# Side-chain substitutions in a nanobody directed at a carboxymuconolactone decarboxylase-like protein

The site on this carboxymuconolactone decarboxylase-like domain-containing protein from Pseudomonadota is largely helical, with glutamates and arginines lying beside nonpolar side chains. A binder must cover the nonpolar surface while finding partners for any charges it shields from water. All structures and binding effects described here are computed rather than measured.

Target sequence: MSDNSYWDAGYAHMVRMMGPEFAKAMEVNAGSGGFAADVGKMAVEFAFGAVWSRPGLELKHRSAVVIGALIASRQPDELRNHLRFGLNNGLSVEEIQEIIIQTLPYVGFPAVSSALGVAIEVLRERGLDGGMRSAEESGLL

Starting nanobody (VHH) sequence: EVQLVESGGGVVQPGGSLRLSCVASRIKVRNYVMAWYRQTPGNQRDWLATIVTNGFTVYADSVKGRFTVSRDNAKNTVYLQMNSLRPEDTALYYCRDSFDGYWGQGTLVTVSS

Predicted complex (target, then binder):
Amino acid sequence: MSDNSYWDAGYAHMVRMMGPEFAKAMEVNAGSGGFAADVGKMAVEFAFGAVWSRPGLELKHRSAVVIGALIASRQPDELRNHLRFGLNNGLSVEEIQEIIIQTLPYVGFPAVSSALGVAIEVLRERGLDGGMRSAEESGLL
Amino acid sequence: EVQLVESGGGVVQPGGSLRLSCVASRIKVRNYVMAWYRQTPGNQRDWLATIVTNGFTVYADSVKGRFTVSRDNAKNTVYLQMNSLRPEDTALYYCRDSFDGYWGQGTLVTVSS
């Protein structure tokens, strides 16, 4: 029982942040015995169970760090996921905008423009966009 | 806000096939984890299959090898191809997205001789 504590904590985070459908898919994959199974198990146990479960930083601030890292590494698909998770962890629309702006001096305009496009899609899906337009939609980039 | 509309259910003999469709609005299905569930009377909804954003698919043991989940991003639609149907597959079938988890009305599949 105690030797599965990272799994249990990580799975709970995954359900809360990613939804039960994704958590179920990861559970099935982790038990499959295939190549991706161990990586999936490590994602649950190590990333979510060991790192996200640490008490020393609030979940929304952890999301801000991850969002910044994904903007810098140009990972738009995973950025989309972590913007959703950040909203679920308590980031406001204003905070998401400031997080993206904060990366600009360090990652440059192309990365920020891409990140803004992803963010506007996520906000529209939640009805939070307030009529925003990406640079692409506005013809600026 | 998000609306998922299931269709394609019907009556089929054992061993037959059906393809269910799930049309989404307000979300792009390519950007979300999408799943199929089914429910028999008096029971909880059972998970059947998930398609992840990168196209990876996972199935419950009860349907693995018989059911295939797929999507058509241009039509904003997720499909469930059901082959080798059995009487125990009789149920109301639902799709669900990871975004806000709404349930539609479902589509009824009846497998009987």

Residues are numbered sequentially along each chain, not by an antibody scheme. Substitutions are in the binder, and each variant is made from and compared with the template, meaning the best design so far.

## 1. V33Y

From what the model says, V33Y likely diminishes binding. In the template, Val33 of CDR1 lies against target Glu21 and Phe22, whereas the tyrosine variant has no reliable binding pose. A phenol ring may be too large for the space that valine fills.

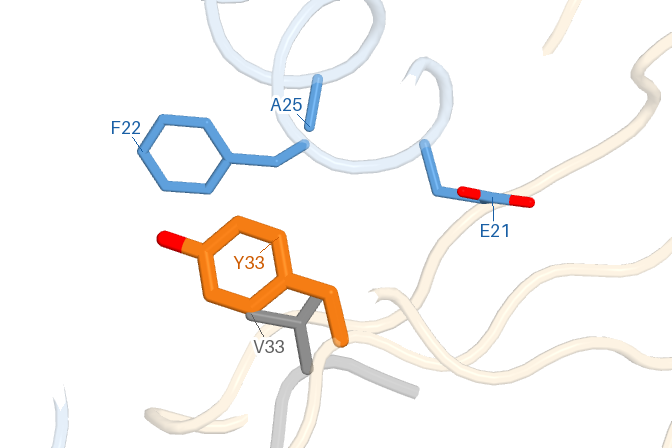
V33Y near target Glu21, Phe22 and Ala25, with the old side chain gray, the new one orange and target residues blue. In every panel, a dashed line is a polar contact in that particular model; a bond that most other predictions lack is treated as absent in the text.

## 2. I27R and Y32R

The I27R/Y32R variant looks, in the model, like a worse binder than the template. In CDR1, Ile27 grazes target Glu125, while Tyr32 rests against target Arg84 and Glu125 and hydrogen-bonds to the latter. The variant cannot be placed with confidence. Arginine could pair with glutamate, but might also be repelled by Arg84; the substitutions' separate effects are unknown.

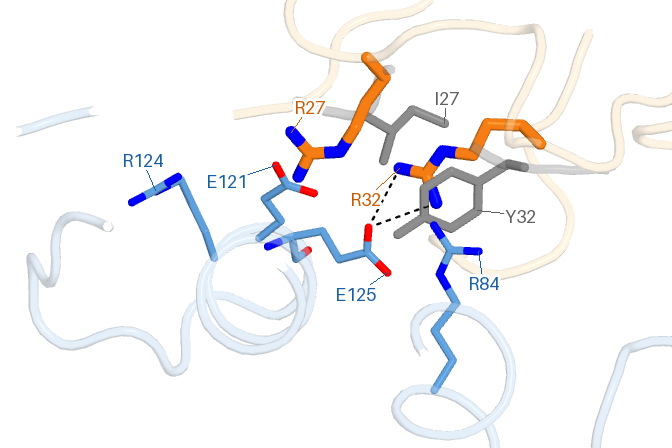
I27R and Y32R near target Arg84, Glu121, Arg124 and Glu125.

## 3. F99Y

For the binder carrying F99Y, predicted association with the target is disfavored relative to the template. Phe99 of CDR3 leans on target Arg126, and the pose becomes uncertain with tyrosine. The added hydroxyl may lack room or a hydrogen-bonding partner.

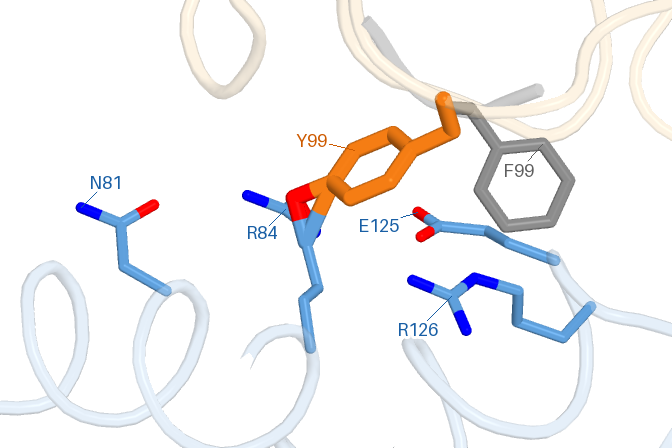
F99Y with target Asn81, Arg84, Glu125 and Arg126.

## 4. I27S

With I27S, the binder is expected to bind less tightly. Ile27 only brushes target Glu125, yet serine leaves the complex poorly defined. So faint a contact hardly explains this; a nonpolar side chain here may help shape CDR1.

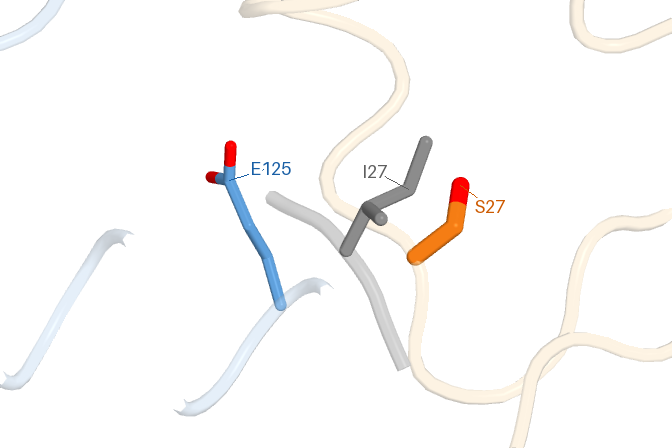
I27S beside target Glu125.

## 5. F99T

With F99T, the modelled binder may well bind less avidly. Threonine removes the ring that meets target Arg126, and no dependable pose emerges. Together with F99Y, this suggests a preference for a large, wholly nonpolar side chain.

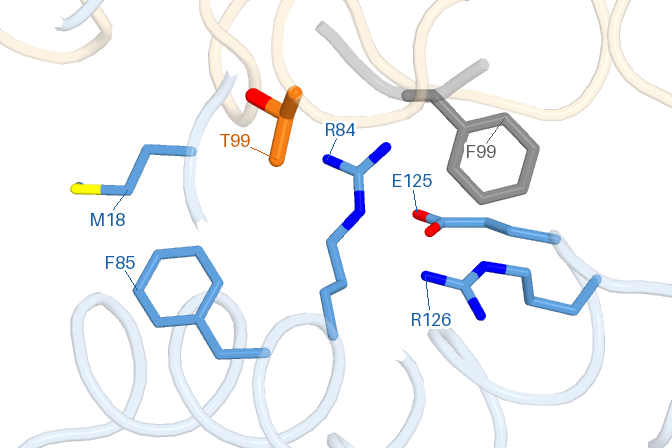
F99T with target Met18, Arg84, Phe85, Glu125 and Arg126.

## 6. Y59N

Predicted affinity with Y59N is about that of the template. Tyr59 of CDR2 makes only glancing contact with target Val28, and asparagine makes no lasting contact, consistent with a peripheral position. The substitution is not carried forward.

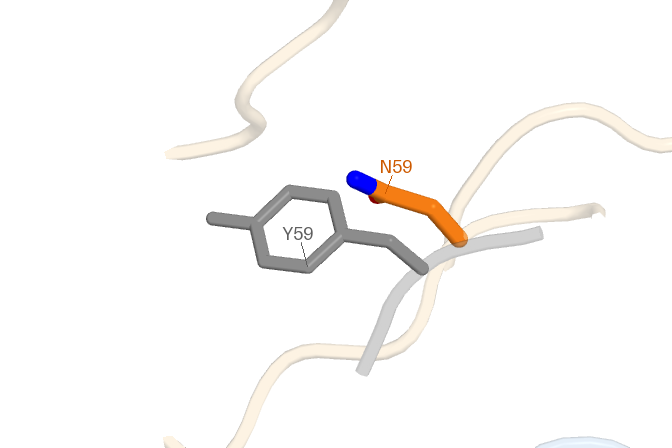
Y59N, with no target residue near enough to be drawn.

## 7. T50N

The model indicates that T50N likely weakens binding. Thr50 of CDR2 sits against target Ala25, while the asparagine variant has no well-defined placement. Alanine's methyl group offers an amide no hydrogen bond, so threonine, with a methyl of its own, is plausibly the better match.

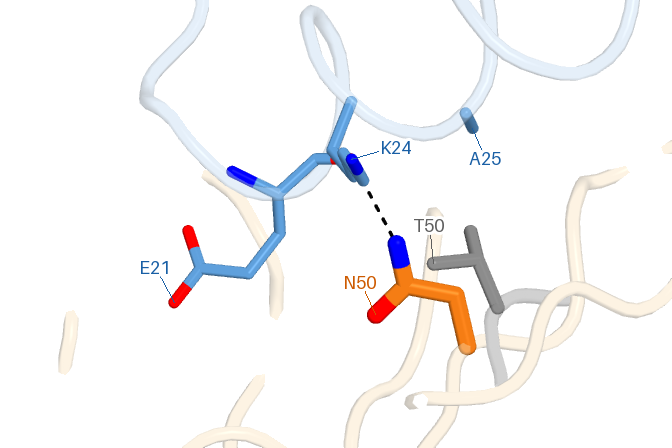
T50N near target Glu21, Lys24 and Ala25.

## 8. F99R

The F99R variant looks like a poorer binder than the template in the prediction. A positive side chain replaces the ring beside target Arg126, and the pose is again unresolved. Repulsion may contribute, but the neutral replacements also fare worse, which points to loss of phenylalanine's fit as the shared cause.

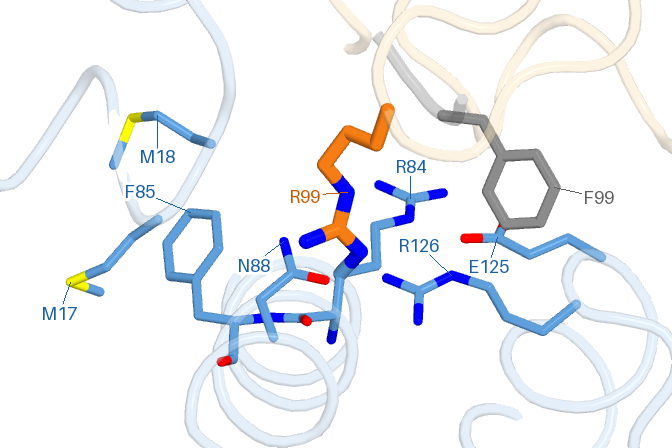
F99R amid target Met18, Arg84, Phe85, Glu125 and Arg126.

## 9. R96N and F99D

For the binder carrying R96N and F99D, computed association is less favorable than for the template. Arg96 of CDR3 lies along target Glu21 and forms a salt bridge with it, which neutral asparagine cannot do. Aspartate could in principle attract target Arg126, but gives up the Phe99 ring. The variant yields no trustworthy pose, and either substitution could be responsible.

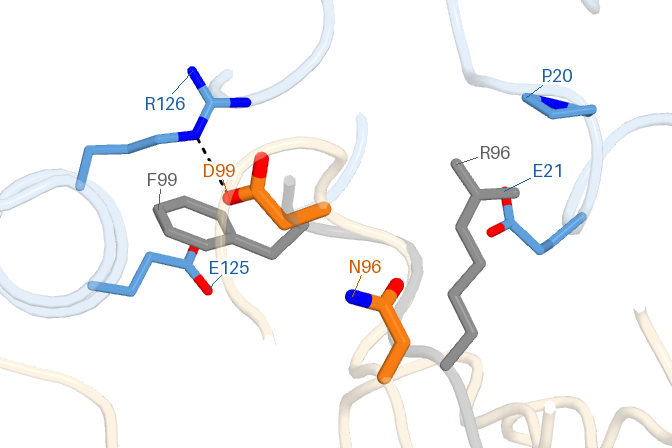
R96N and F99D near target Pro20, Glu21, Glu125 and Arg126.

## 10. M34L

With M34L, the binder is expected to bind more tightly. Neither methionine nor leucine at this CDR1 position makes steady contact with the target. However, binder Ser98 in CDR3 gains hydrogen bonds to the backbone of target Met18 and Glu21 and to the Glu21 side chain. Position 34 usually faces the nanobody core, so leucine may act indirectly, adjusting how the loops sit. This variant becomes the template.

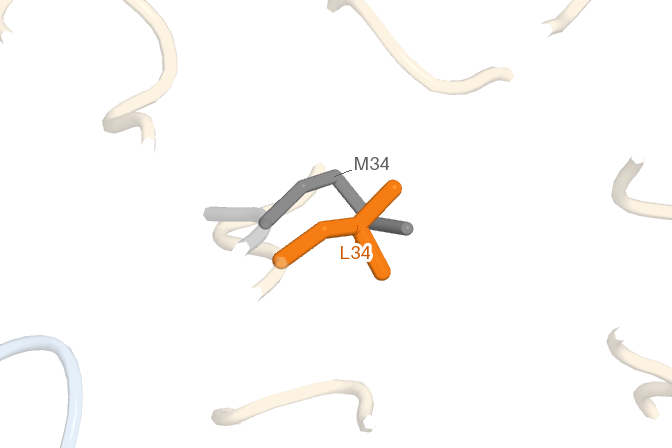
M34L, with no target residue within drawing range.

## 11. R26N and A35N

With R26N and A35N, the binder may well bind far less avidly, according to the model. In CDR1, Arg26 just reaches target Glu125 and Ala35 nestles against target Glu21; the variant has no credible pose. Crowding at position 35 and loss of a positive charge near Glu125 are both possible causes.

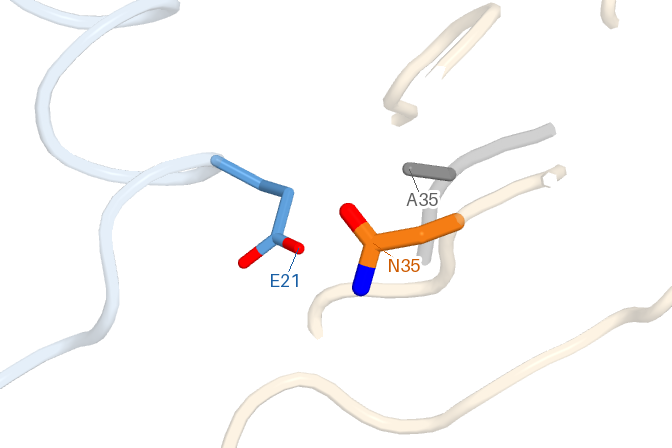
A35N beside target Glu21.

## 12. A35Y

Predicted affinity with A35Y is greatly diminished versus the template. Tyrosine replaces the methyl group that touches target Glu21, and the binder can no longer be reliably positioned. Both larger residues tried here accompany large losses, suggesting that the glutamate leaves room for only a small side chain.

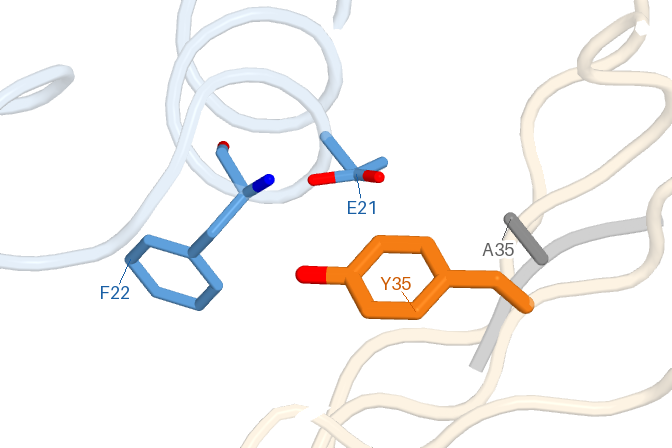
A35Y near target Glu21 and Phe22.

## 13. T53Q

From what the model says, T53Q likely enhances binding. Thr53 of CDR2 has no persistent target contact, whereas glutamine hydrogen-bonds to target Asn81. The longer side chain presumably spans a gap that threonine cannot, and amides pair well because each can donate and accept hydrogen bonds. T53Q joins M34L in the template.

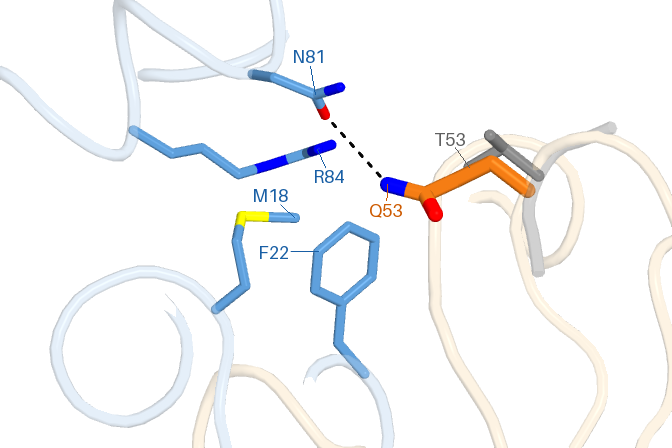
T53Q with target Met18, Phe22, Asn81 and Arg84.

## 14. I27V and N31H

The I27V/N31H variant looks like a better binder than the template in the model. Ile27 by now rests against target Glu125, and valine preserves that contact and the branched, nonpolar character. In CDR1, His31 keeps Asn31's packing against target Arg80 and its backbone hydrogen bond with target Arg84, and adds a hydrogen bond to Arg80, as a neutral imidazole can. Binder Glu1 also gains a backbone-to-backbone hydrogen bond with Glu125. Neither substitution can be credited alone, and both are carried forward.

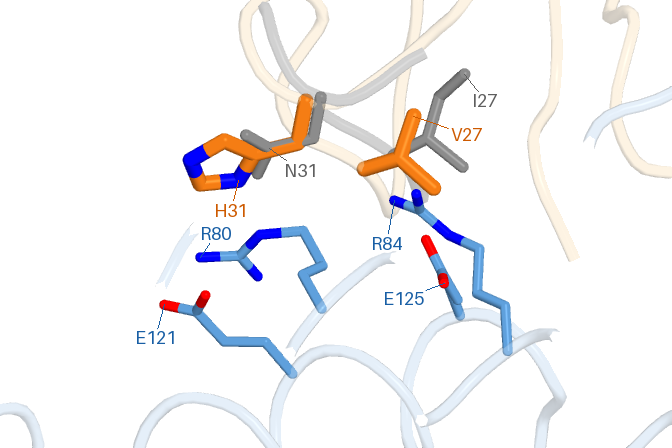
I27V and N31H with target Arg80, Arg84, Glu121 and Glu125.

## 15. H31R and Q53T

For the binder carrying H31R and Q53T, predicted association is strongly disfavored relative to the template. Arg31 still lies against target Arg80 and keeps the backbone bond with Arg84, but the hydrogen bond to Arg80 gives way to a close approach of like charges. It forms a salt bridge with target Glu121 while binder Lys28 loses its own, an exchange rather than a gain. Reverting to Thr53 removes the bond to target Asn81, undoing an earlier improvement, so both substitutions probably contribute.

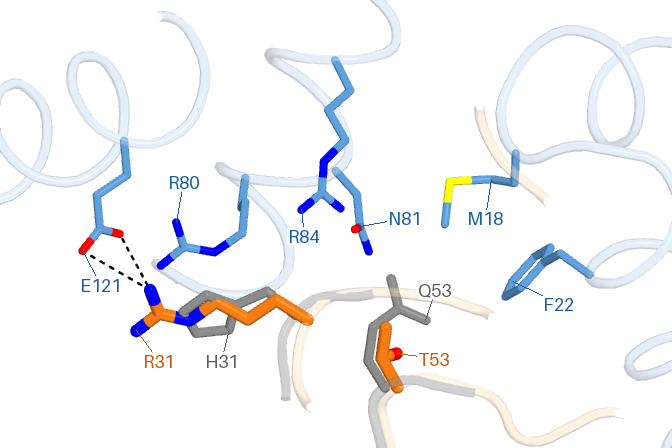
H31R and Q53T near target Arg80, Asn81, Arg84 and Glu121.

## What the target wants from a binder

The best design overall is variant 14, carrying I27V, N31H, M34L and T53Q. It is predicted to bind far better than the starting nanobody, with a confidently modelled interface.

Final sequence: EVQLVESGGGVVQPGGSLRLSCVASRVKVRHYVLAWYRQTPGNQRDWLATIVQNGFTVYADSVKGRFTVSRDNAKNTVYLQMNSLRPEDTALYYCRDSFDGYWGQGTLVTVSS

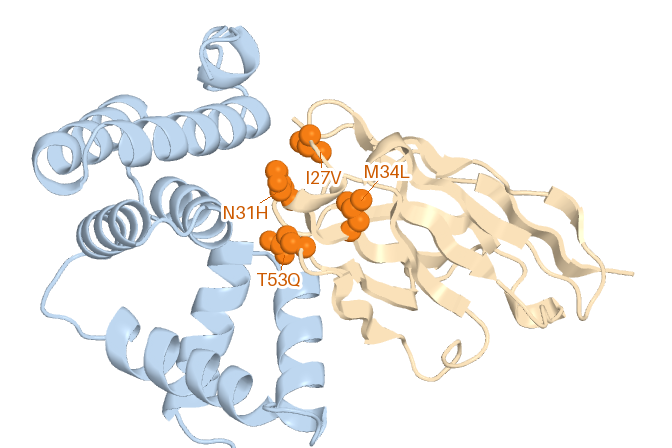
The final complex, with the target pale blue, the binder pale orange and side chains that differ from the start as orange spheres.

The predictions favor surrounding target Glu21 with polar partners: a salt bridge from binder Arg96 and hydrogen bonds from Ser98 and framework Tyr37. Compact residues, binder Ala35 and Thr50 in the final model, fit alongside it. Nearby, nonpolar binder residues cover the helix: Val33 and Val52 meet target Phe22, Phe56 meets Ala25 and Asn29, and Val58 meets Ala25 and Val28. Binder Phe99, which ends up against target Met18 and Arg84, is preferred to every replacement tried.

Elsewhere, the favored arrangement has neutral hydrogen-bonding side chains, binder His31 and Gln53, facing target Arg80 and Asn81. Binder Lys28 supplies a positive charge for target Glu121, while Val27 and Tyr32 rest on target Glu125. Leucine is favored at binder position 34, apparently for indirect support.

The predictions argue against bulk at binder positions 33 and 35, an amide at 50, and polar replacements at 27 or 99. They also caution against arginine close to the target's own arginines, even when a glutamate is within reach.